Client: The target is the cytotoxic translational repressor of a toxin-antitoxin stability system from Cyanophyceae.

Target sequence: MSIEVRYMRSFLADLRNIEDSAFQYVHNFVFVEFVEKPQLHCLPKLRQIDREGIFYRFTIDNYLIGIELKGEIVKFIRIIPMPDV

Starting nanobody, numbered sequentially: EVQLVESGGGVVQPGRSLRLSCAASGFTISDYYMHWVRQAPGKGLEWIGNIYPDGEIEYNPSLKSLVTISRDDSTNTLYLQMNSLRAEDTAIYYCARFSLHDEPGGRLHYWGKGTLVTVSS

Predicted complex (target, then binder):
């Protein structure tokens, strides 16, 4: 009944490019807050981006984050800097 | 092979309008989450807007009154209409397929070469 959270290598590599001022906020959200209470409605502006219904985007601060939702697994794929998305 | 080719840029006077095109090949443009972005000299990327596979469009609130995105599925082409152009709109404009989660081993996102728009009197 619980959502499992996973992180791809691409996501971890993208984290190295996050501005220092945003890093703590983004890191705390994706590794602590969401993991402690993994509820999809807590992902800001979550929206499906493919026709097959397994890839989604959401936003934190000035970053666009791509995820895969498959069954009870949420997989963090990529972080792209994209202000105002 | 996935390709995106932007066109329609050039030098225009302030206050004029311009329509940019993005010809897509190697994929069906209506199956993907597509974006228009721009990069002004010495600045970071600025998101202009996106279009979802179902046709819903979202705009950067600061640009919403000046731009219109459209997609022509019969020609596999994405468009950006820009109105009331200002010097600050001078930038390289890119269309992008942000495929964060394409097939294993595939490319995660694709960009065109960009088309330069210069707004100058």

Consultant: All the structures and outcomes here are computed predictions, not measurements.

Client: Up, down, or flat: how does Y33L+H35R affect predicted binding?

Consultant: Down, by a lot. In the starting binder's CDR1, Tyr33 rests against target Ile49 and Arg57 and hydrogen-bonds to that arginine, while binder His35 grazes target Leu64. The mutant has no reliable bound pose. Leucine cannot make that hydrogen bond, but either substitution could be responsible.

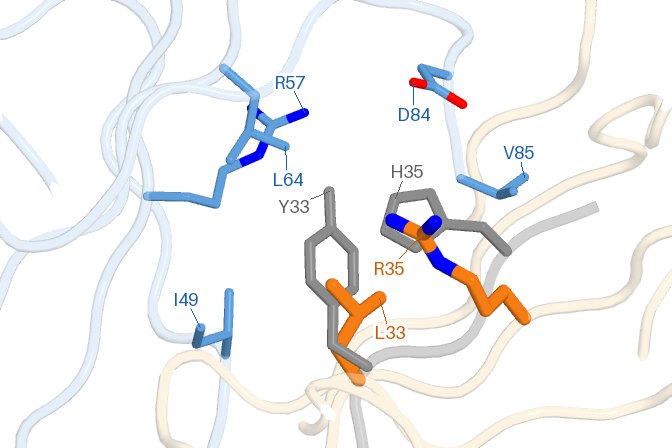
Y33L+H35R near target Ile49, Arg57 and Leu64, with old side chains gray, new ones orange and target residues blue. In every panel, a dashed line is a polar contact in that particular model; a bond that most other predictions lack is treated as absent in the text.

Client: Does F98L+H101F improve binding, or is it a liability?

Consultant: It's a serious predicted liability. In the starting CDR3, Phe98 lies against target Met82, and binder His101 against target Phe55 and Ile77. With one ring removed and the other made nonpolar, the binder cannot be placed with confidence.

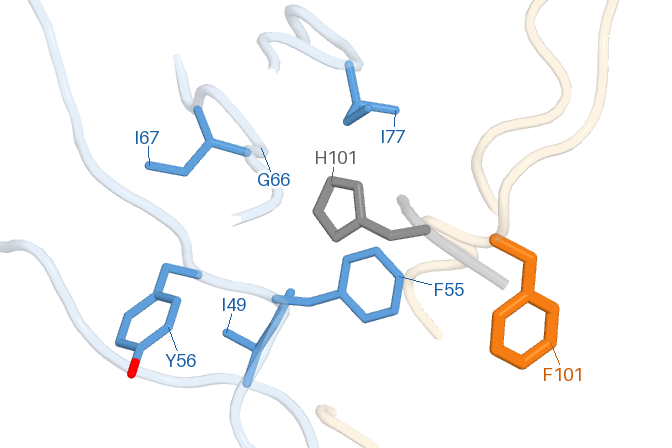
H101F overlaid on the earlier pose, near target Phe55 and Ile77.

Client: How would you rate R107G as a modification?

Consultant: Very harmful, most likely. Binder Arg107 has no consistent target contact, so the contacts don't explain why the pose becomes uncertain. Glycine might make CDR3 too flexible.

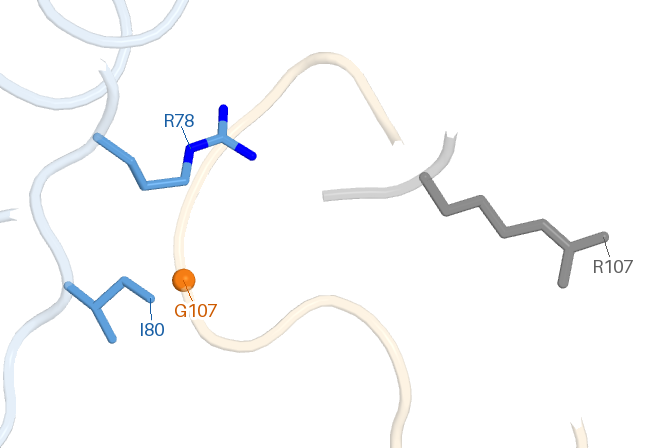
R107G overlaid on the earlier pose, near target Arg78 and Ile80.

Client: Does L100V make this binder stickier?

Consultant: No, it's predicted to be far less sticky. Binder Leu100 nestles against Gly66, Arg78 and Ile80 on the target's strands. Valine gives no dependable pose; being shorter, it may fail to reach that surface.

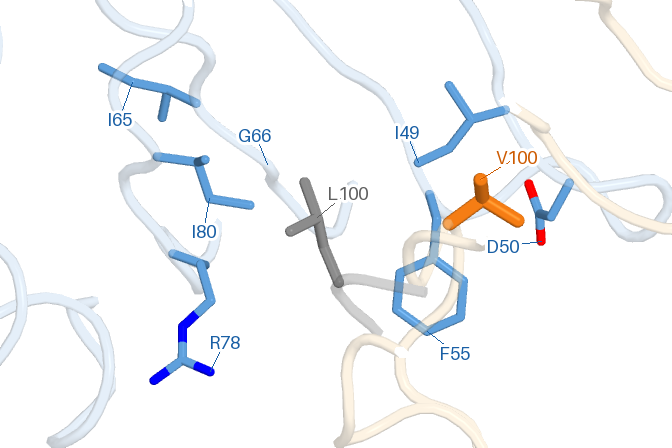
L100V overlaid on the earlier pose, near target Gly66, Arg78 and Ile80.

Client: Does binding rise after H101I?

Consultant: No, predicted binding falls steeply. Isoleucine replaces the ring that meets target Phe55 and Ile77, and no convincing pose emerges. Despite those greasy neighbors, hydrophobicity alone seems insufficient here. The starting design remains the running best.

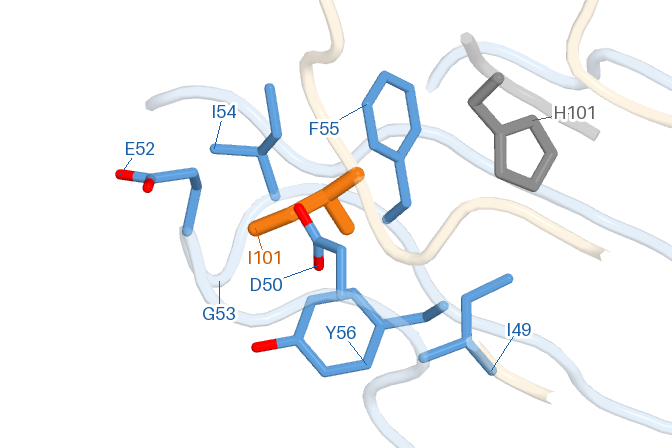
H101I overlaid on the earlier pose, near target Ile49, Ile54 and Phe55.

Client: Up, down, or flat for P53F+G106N?

Consultant: Up, in the prediction, making this the running best. In CDR2, Pro53 contacts target Ile49 and Arg51, with a backbone hydrogen bond to the latter. Phenylalanine gives up that bond but spreads across the target loop from Gln48 to Arg51. In CDR3, Asn106 brushes target Arg78, where glycine had no lasting contact.

Binder Tyr33 also gains contact with target Leu64, and binder His35 with target Met82. The ring's broader coverage plausibly helps, though the two substitutions share the result.

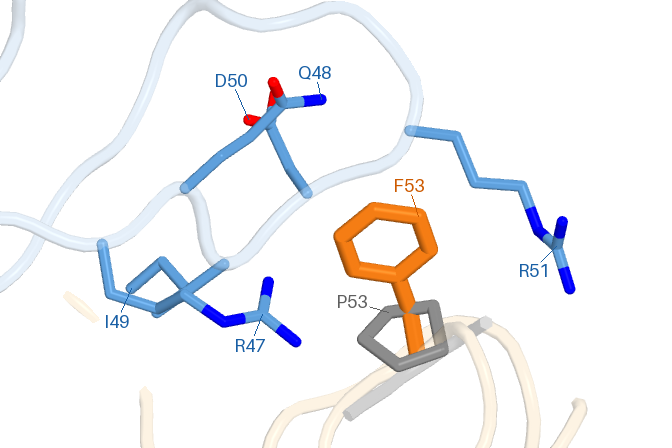
P53F beside the target loop from Arg47 to Arg51.

Client: Is E103Q an improvement or a liability?

Consultant: A predicted liability. Either side chain at this CDR3 position only skims target Ser10 and Arg78, so the contacts show no cause. Losing a negative charge near that arginine may matter.

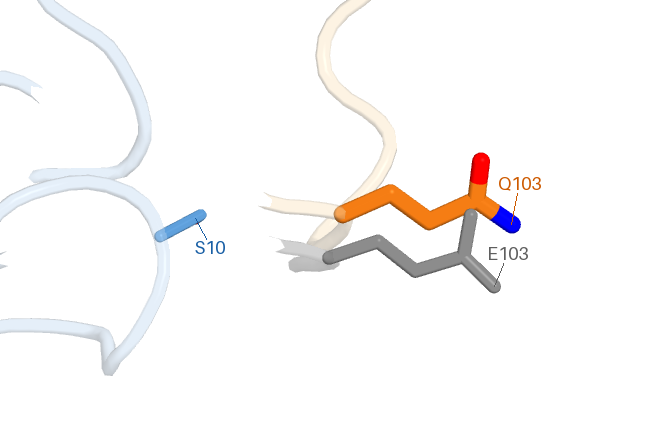
E103Q beside target Ser10.

Client: Rate Y52F+L108G for binding.

Consultant: Harmful, most likely. Binder Phe52 keeps tyrosine's contacts with target Arg47, Ile49 and Arg57, but binder Gly108 only grazes target Ile80, where leucine sat snugly. Binder His35 loses target Met82, although binder Glu58 gains a salt bridge to target Arg57. The cost could lie in the missing hydroxyl or the thinner packing.

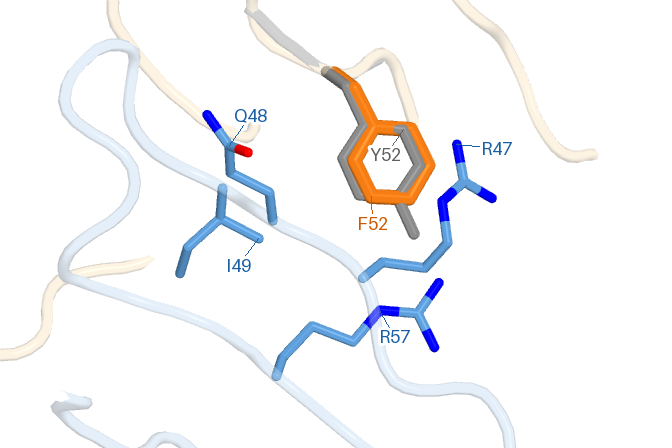
Y52F near target Arg47, Ile49 and Arg57.

Client: Does Y33E+H101E make it stickier?

Consultant: No, much less sticky, as modelled. Binder Tyr33 gives up a ring touching target Ile49, Arg57 and Leu64, plus its hydrogen bond, whereas binder His101 by now only brushes target Ile77. The mutant has no trustworthy pose.

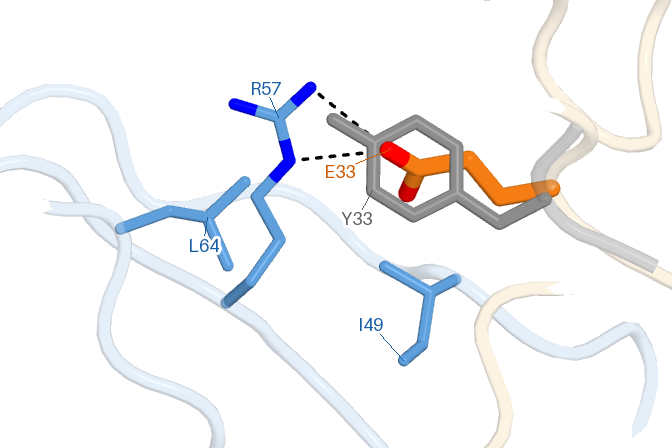
Y33E near target Ile49, Arg57 and Leu64.

Client: Determine whether binding rises after H101E alone.

Consultant: Yes, predicted binding rises, and this becomes the running best. Binder residue 101 trades a light touch on target Ile77 for one on Arg78, while binder Tyr33 loses target Leu64. Attraction to the arginine could explain why glutamate helps where isoleucine, in an earlier background, hurts. Since the previous mutant differs only by Y33E, that substitution accounts for its drop.

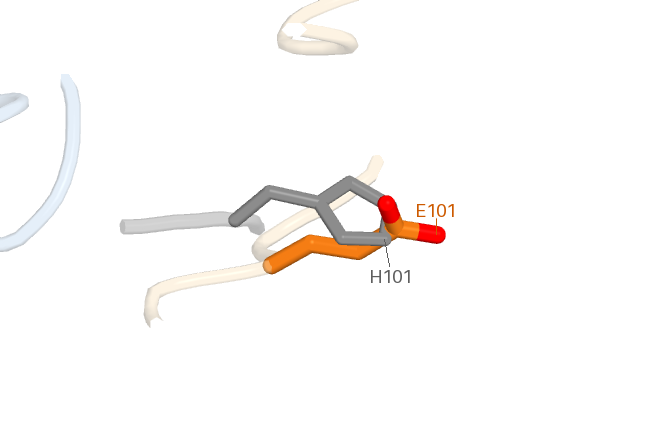
H101E, with no target residue near enough to draw.

Client: Up, down, or flat with F53H+E56D?

Consultant: Sharply down, by prediction. Binder His53 still covers target Gln48 through Arg51, and binder Asp56 keeps the salt bridge to target Arg47, even adding packing. The contacts leave the loss unexplained; a more polar ring or a shorter acid might fit less well.

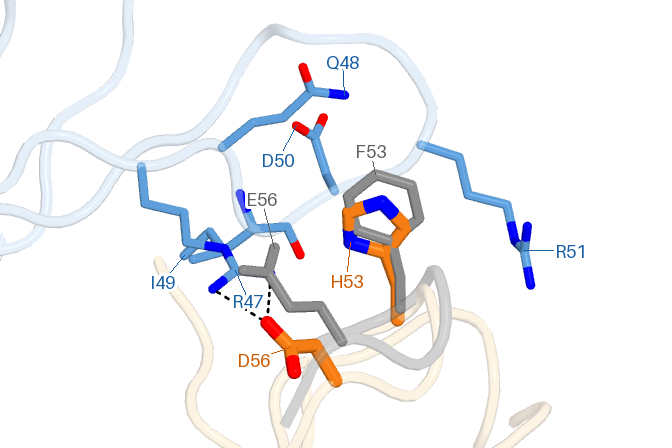
F53H+E56D beside target residues Arg47 to Arg51.

Client: Does Y33L+R107G improve binding, or is it a liability?

Consultant: It's expected to be a major liability. Binder Leu33 only skims target Ile49 and Leu64, losing tyrosine's packing and hydrogen bond with target Arg57. Binder Gly107 gains a backbone hydrogen bond to target Arg78, which arginine merely grazed. Other contacts shift both ways, with binder Leu100 losing target Gly66 and Ile77. Both substitutions appear in earlier poor mutants, so neither takes sole blame.

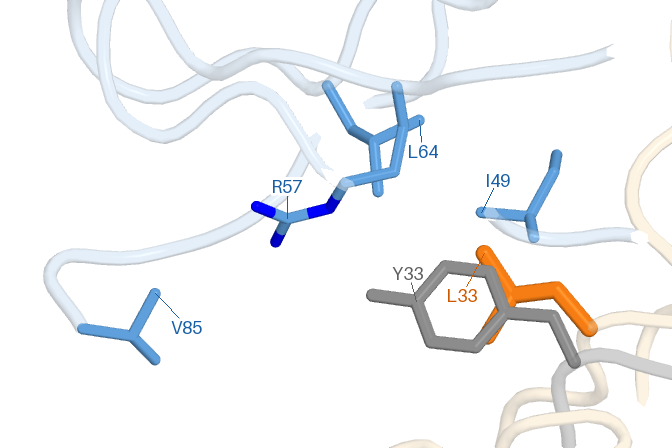
Y33L near target Ile49, Arg57 and Leu64.

Client: How do you rate E101H+N106G?

Consultant: Harmful, most likely. Restoring these starting residues lets binder His101 lean on target Phe55, but both positions lose their light contact with target Arg78. That suggests polar partners for the arginine are worth more than the regained packing.

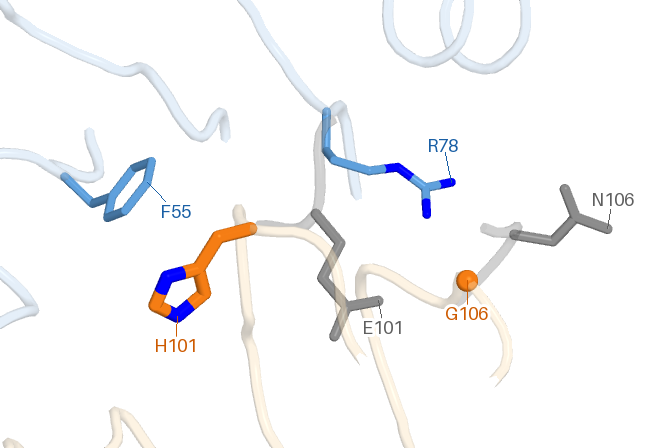
E101H+N106G near target Phe55 and Arg78.

Client: Is the binder stickier with Y52D?

Consultant: No, far less sticky in the prediction. Binder Tyr52 lies against target Arg47 and Ile49, and aspartate leaves the pose uncertain. Even beside an arginine, a small acid apparently cannot replace a broad aromatic surface.

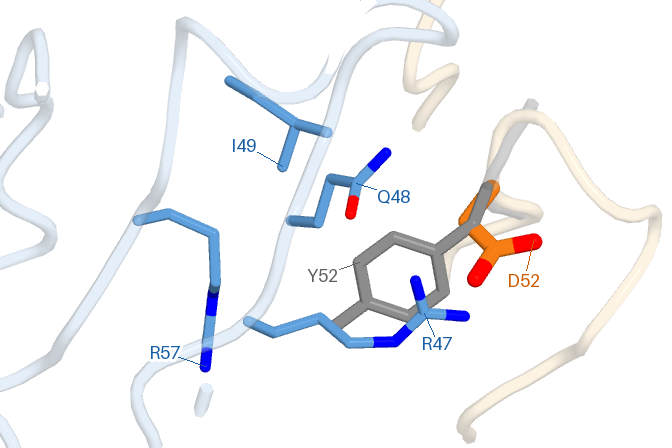
Y52D overlaid on the earlier pose, near target Arg47, Ile49 and Arg57.

Client: Does binding rise after F98W+G105D?

Consultant: No, computed binding falls a long way. Binder Phe98 now sits against target Ile49, Leu64, Gly66 and Ile80; tryptophan keeps these and adds Arg57. Binder Asp105 loses glycine's faint contact with target Arg78, and framework Trp47 loses target Asp84. The larger ring may crowd the interface, or CDR3 may need that glycine to bend.

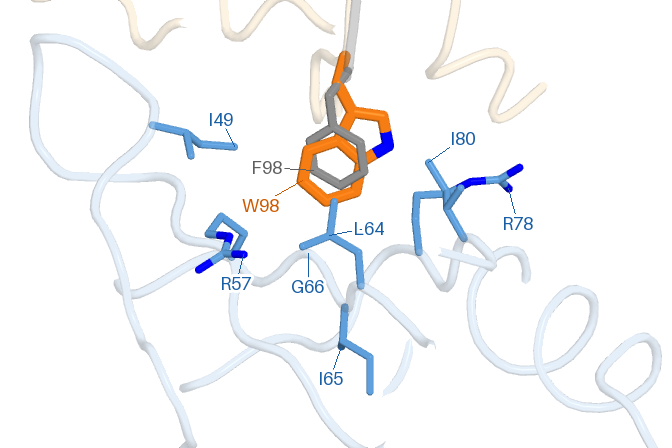
F98W among target Ile49, Arg57, Leu64, Gly66 and Ile80.

Client: Up, down, or flat for L108G+H109M?

Consultant: Up, as predicted binding goes, giving a new running best. In CDR3, Met109 rests on target Ile80 as histidine did, and framework Val37 regains target Met82. Methionine's flexible, nonpolar chain may suit isoleucine better. Binder Leu108 by now only grazes target Arg78 and Ile80, as does glycine, so trimming it may cost less than in Y52F+L108G. Neither substitution is tested alone.

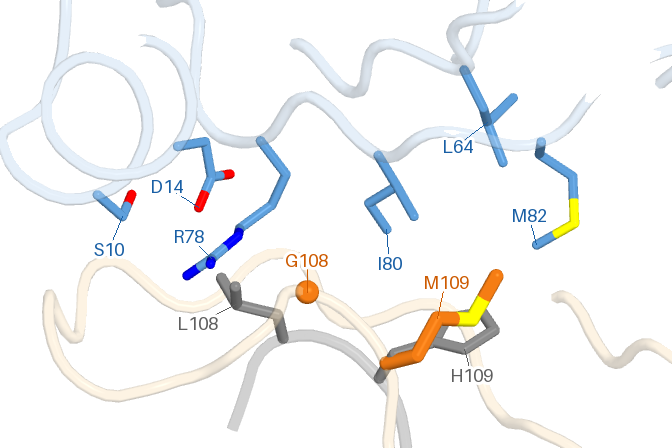
L108G+H109M near target Arg78, Ile80 and Met82.

Client: Is D31V+N106W an improvement or a liability?

Consultant: A large predicted liability. In CDR1, Asp31 loses its salt bridge to target Arg51, and valine only brushes that loop. Binder Asn106, now making a backbone hydrogen bond with target Arg78, becomes a tryptophan lying on target Ile80 and Pro81. Binder Val37, Trp47 and Phe98 also lose contacts. The added hydrophobic surface seems not to repay these losses.

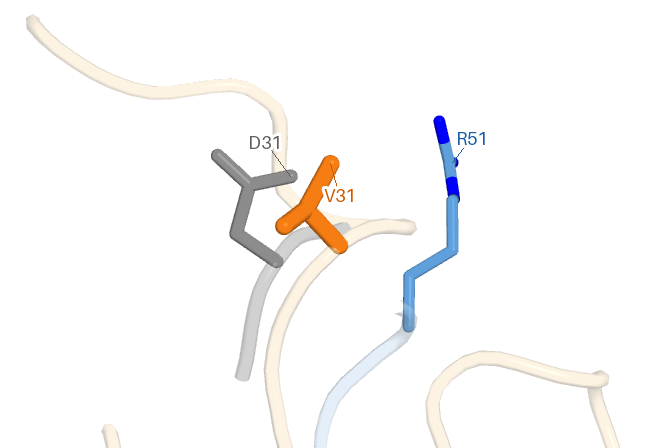
D31V beside target Arg51.

Client: Which design is best overall?

Consultant: The one carrying P53F+H101E+G106N+L108G+H109M. It is predicted to bind far better than the start, with a confidently modelled interface.

Its sequence: EVQLVESGGGVVQPGRSLRLSCAASGFTISDYYMHWVRQAPGKGLEWIGNIYFDGEIEYNPSLKSLVTISRDDSTNTLYLQMNSLRAEDTAIYYCARFSLEDEPGNRGMYWGKGTLVTVSS

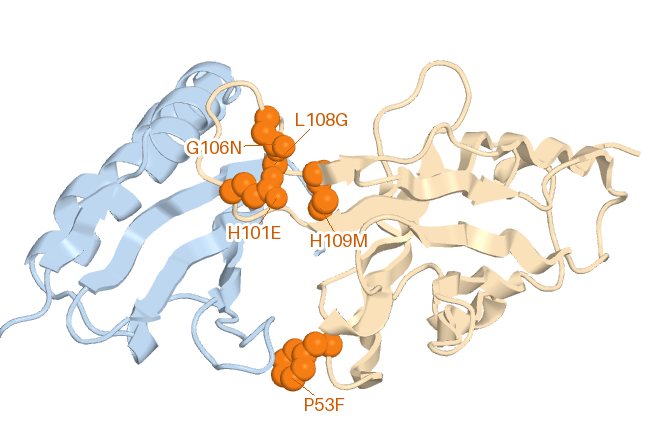
The final complex, with the target pale blue, the binder pale orange and side chains that differ from the start as orange spheres.

Client: What does this target want from a binder?

Consultant: The predictions favor aromatic rings flanked by acids around the target's Arg47 to Arg51 loop. Binder Tyr33, Tyr52 and Phe53 all cover target Ile49, with Tyr33 also hydrogen-bonding to target Arg57. Binder Asp31 pairs with target Arg51, and binder Asp54 and Glu56 with target Arg47.

Over the target's strands, they favor nonpolar Phe98, Leu100 and Met109 in CDR3, while framework Val37 and Trp47 cover nearby target Met82. Polar contacts complete the site: binder Glu101 and Asn106 make backbone hydrogen bonds with target Arg78, and binder Asp102 hydrogen-bonds to target Ser10.

In the binder, they disfavor replacing Tyr33 or Tyr52 with an acid, shortening Leu100, making position 101 hydrophobic, neutralizing Glu103 and putting glycine at 107. Extra contacts alone do not ensure better predicted binding.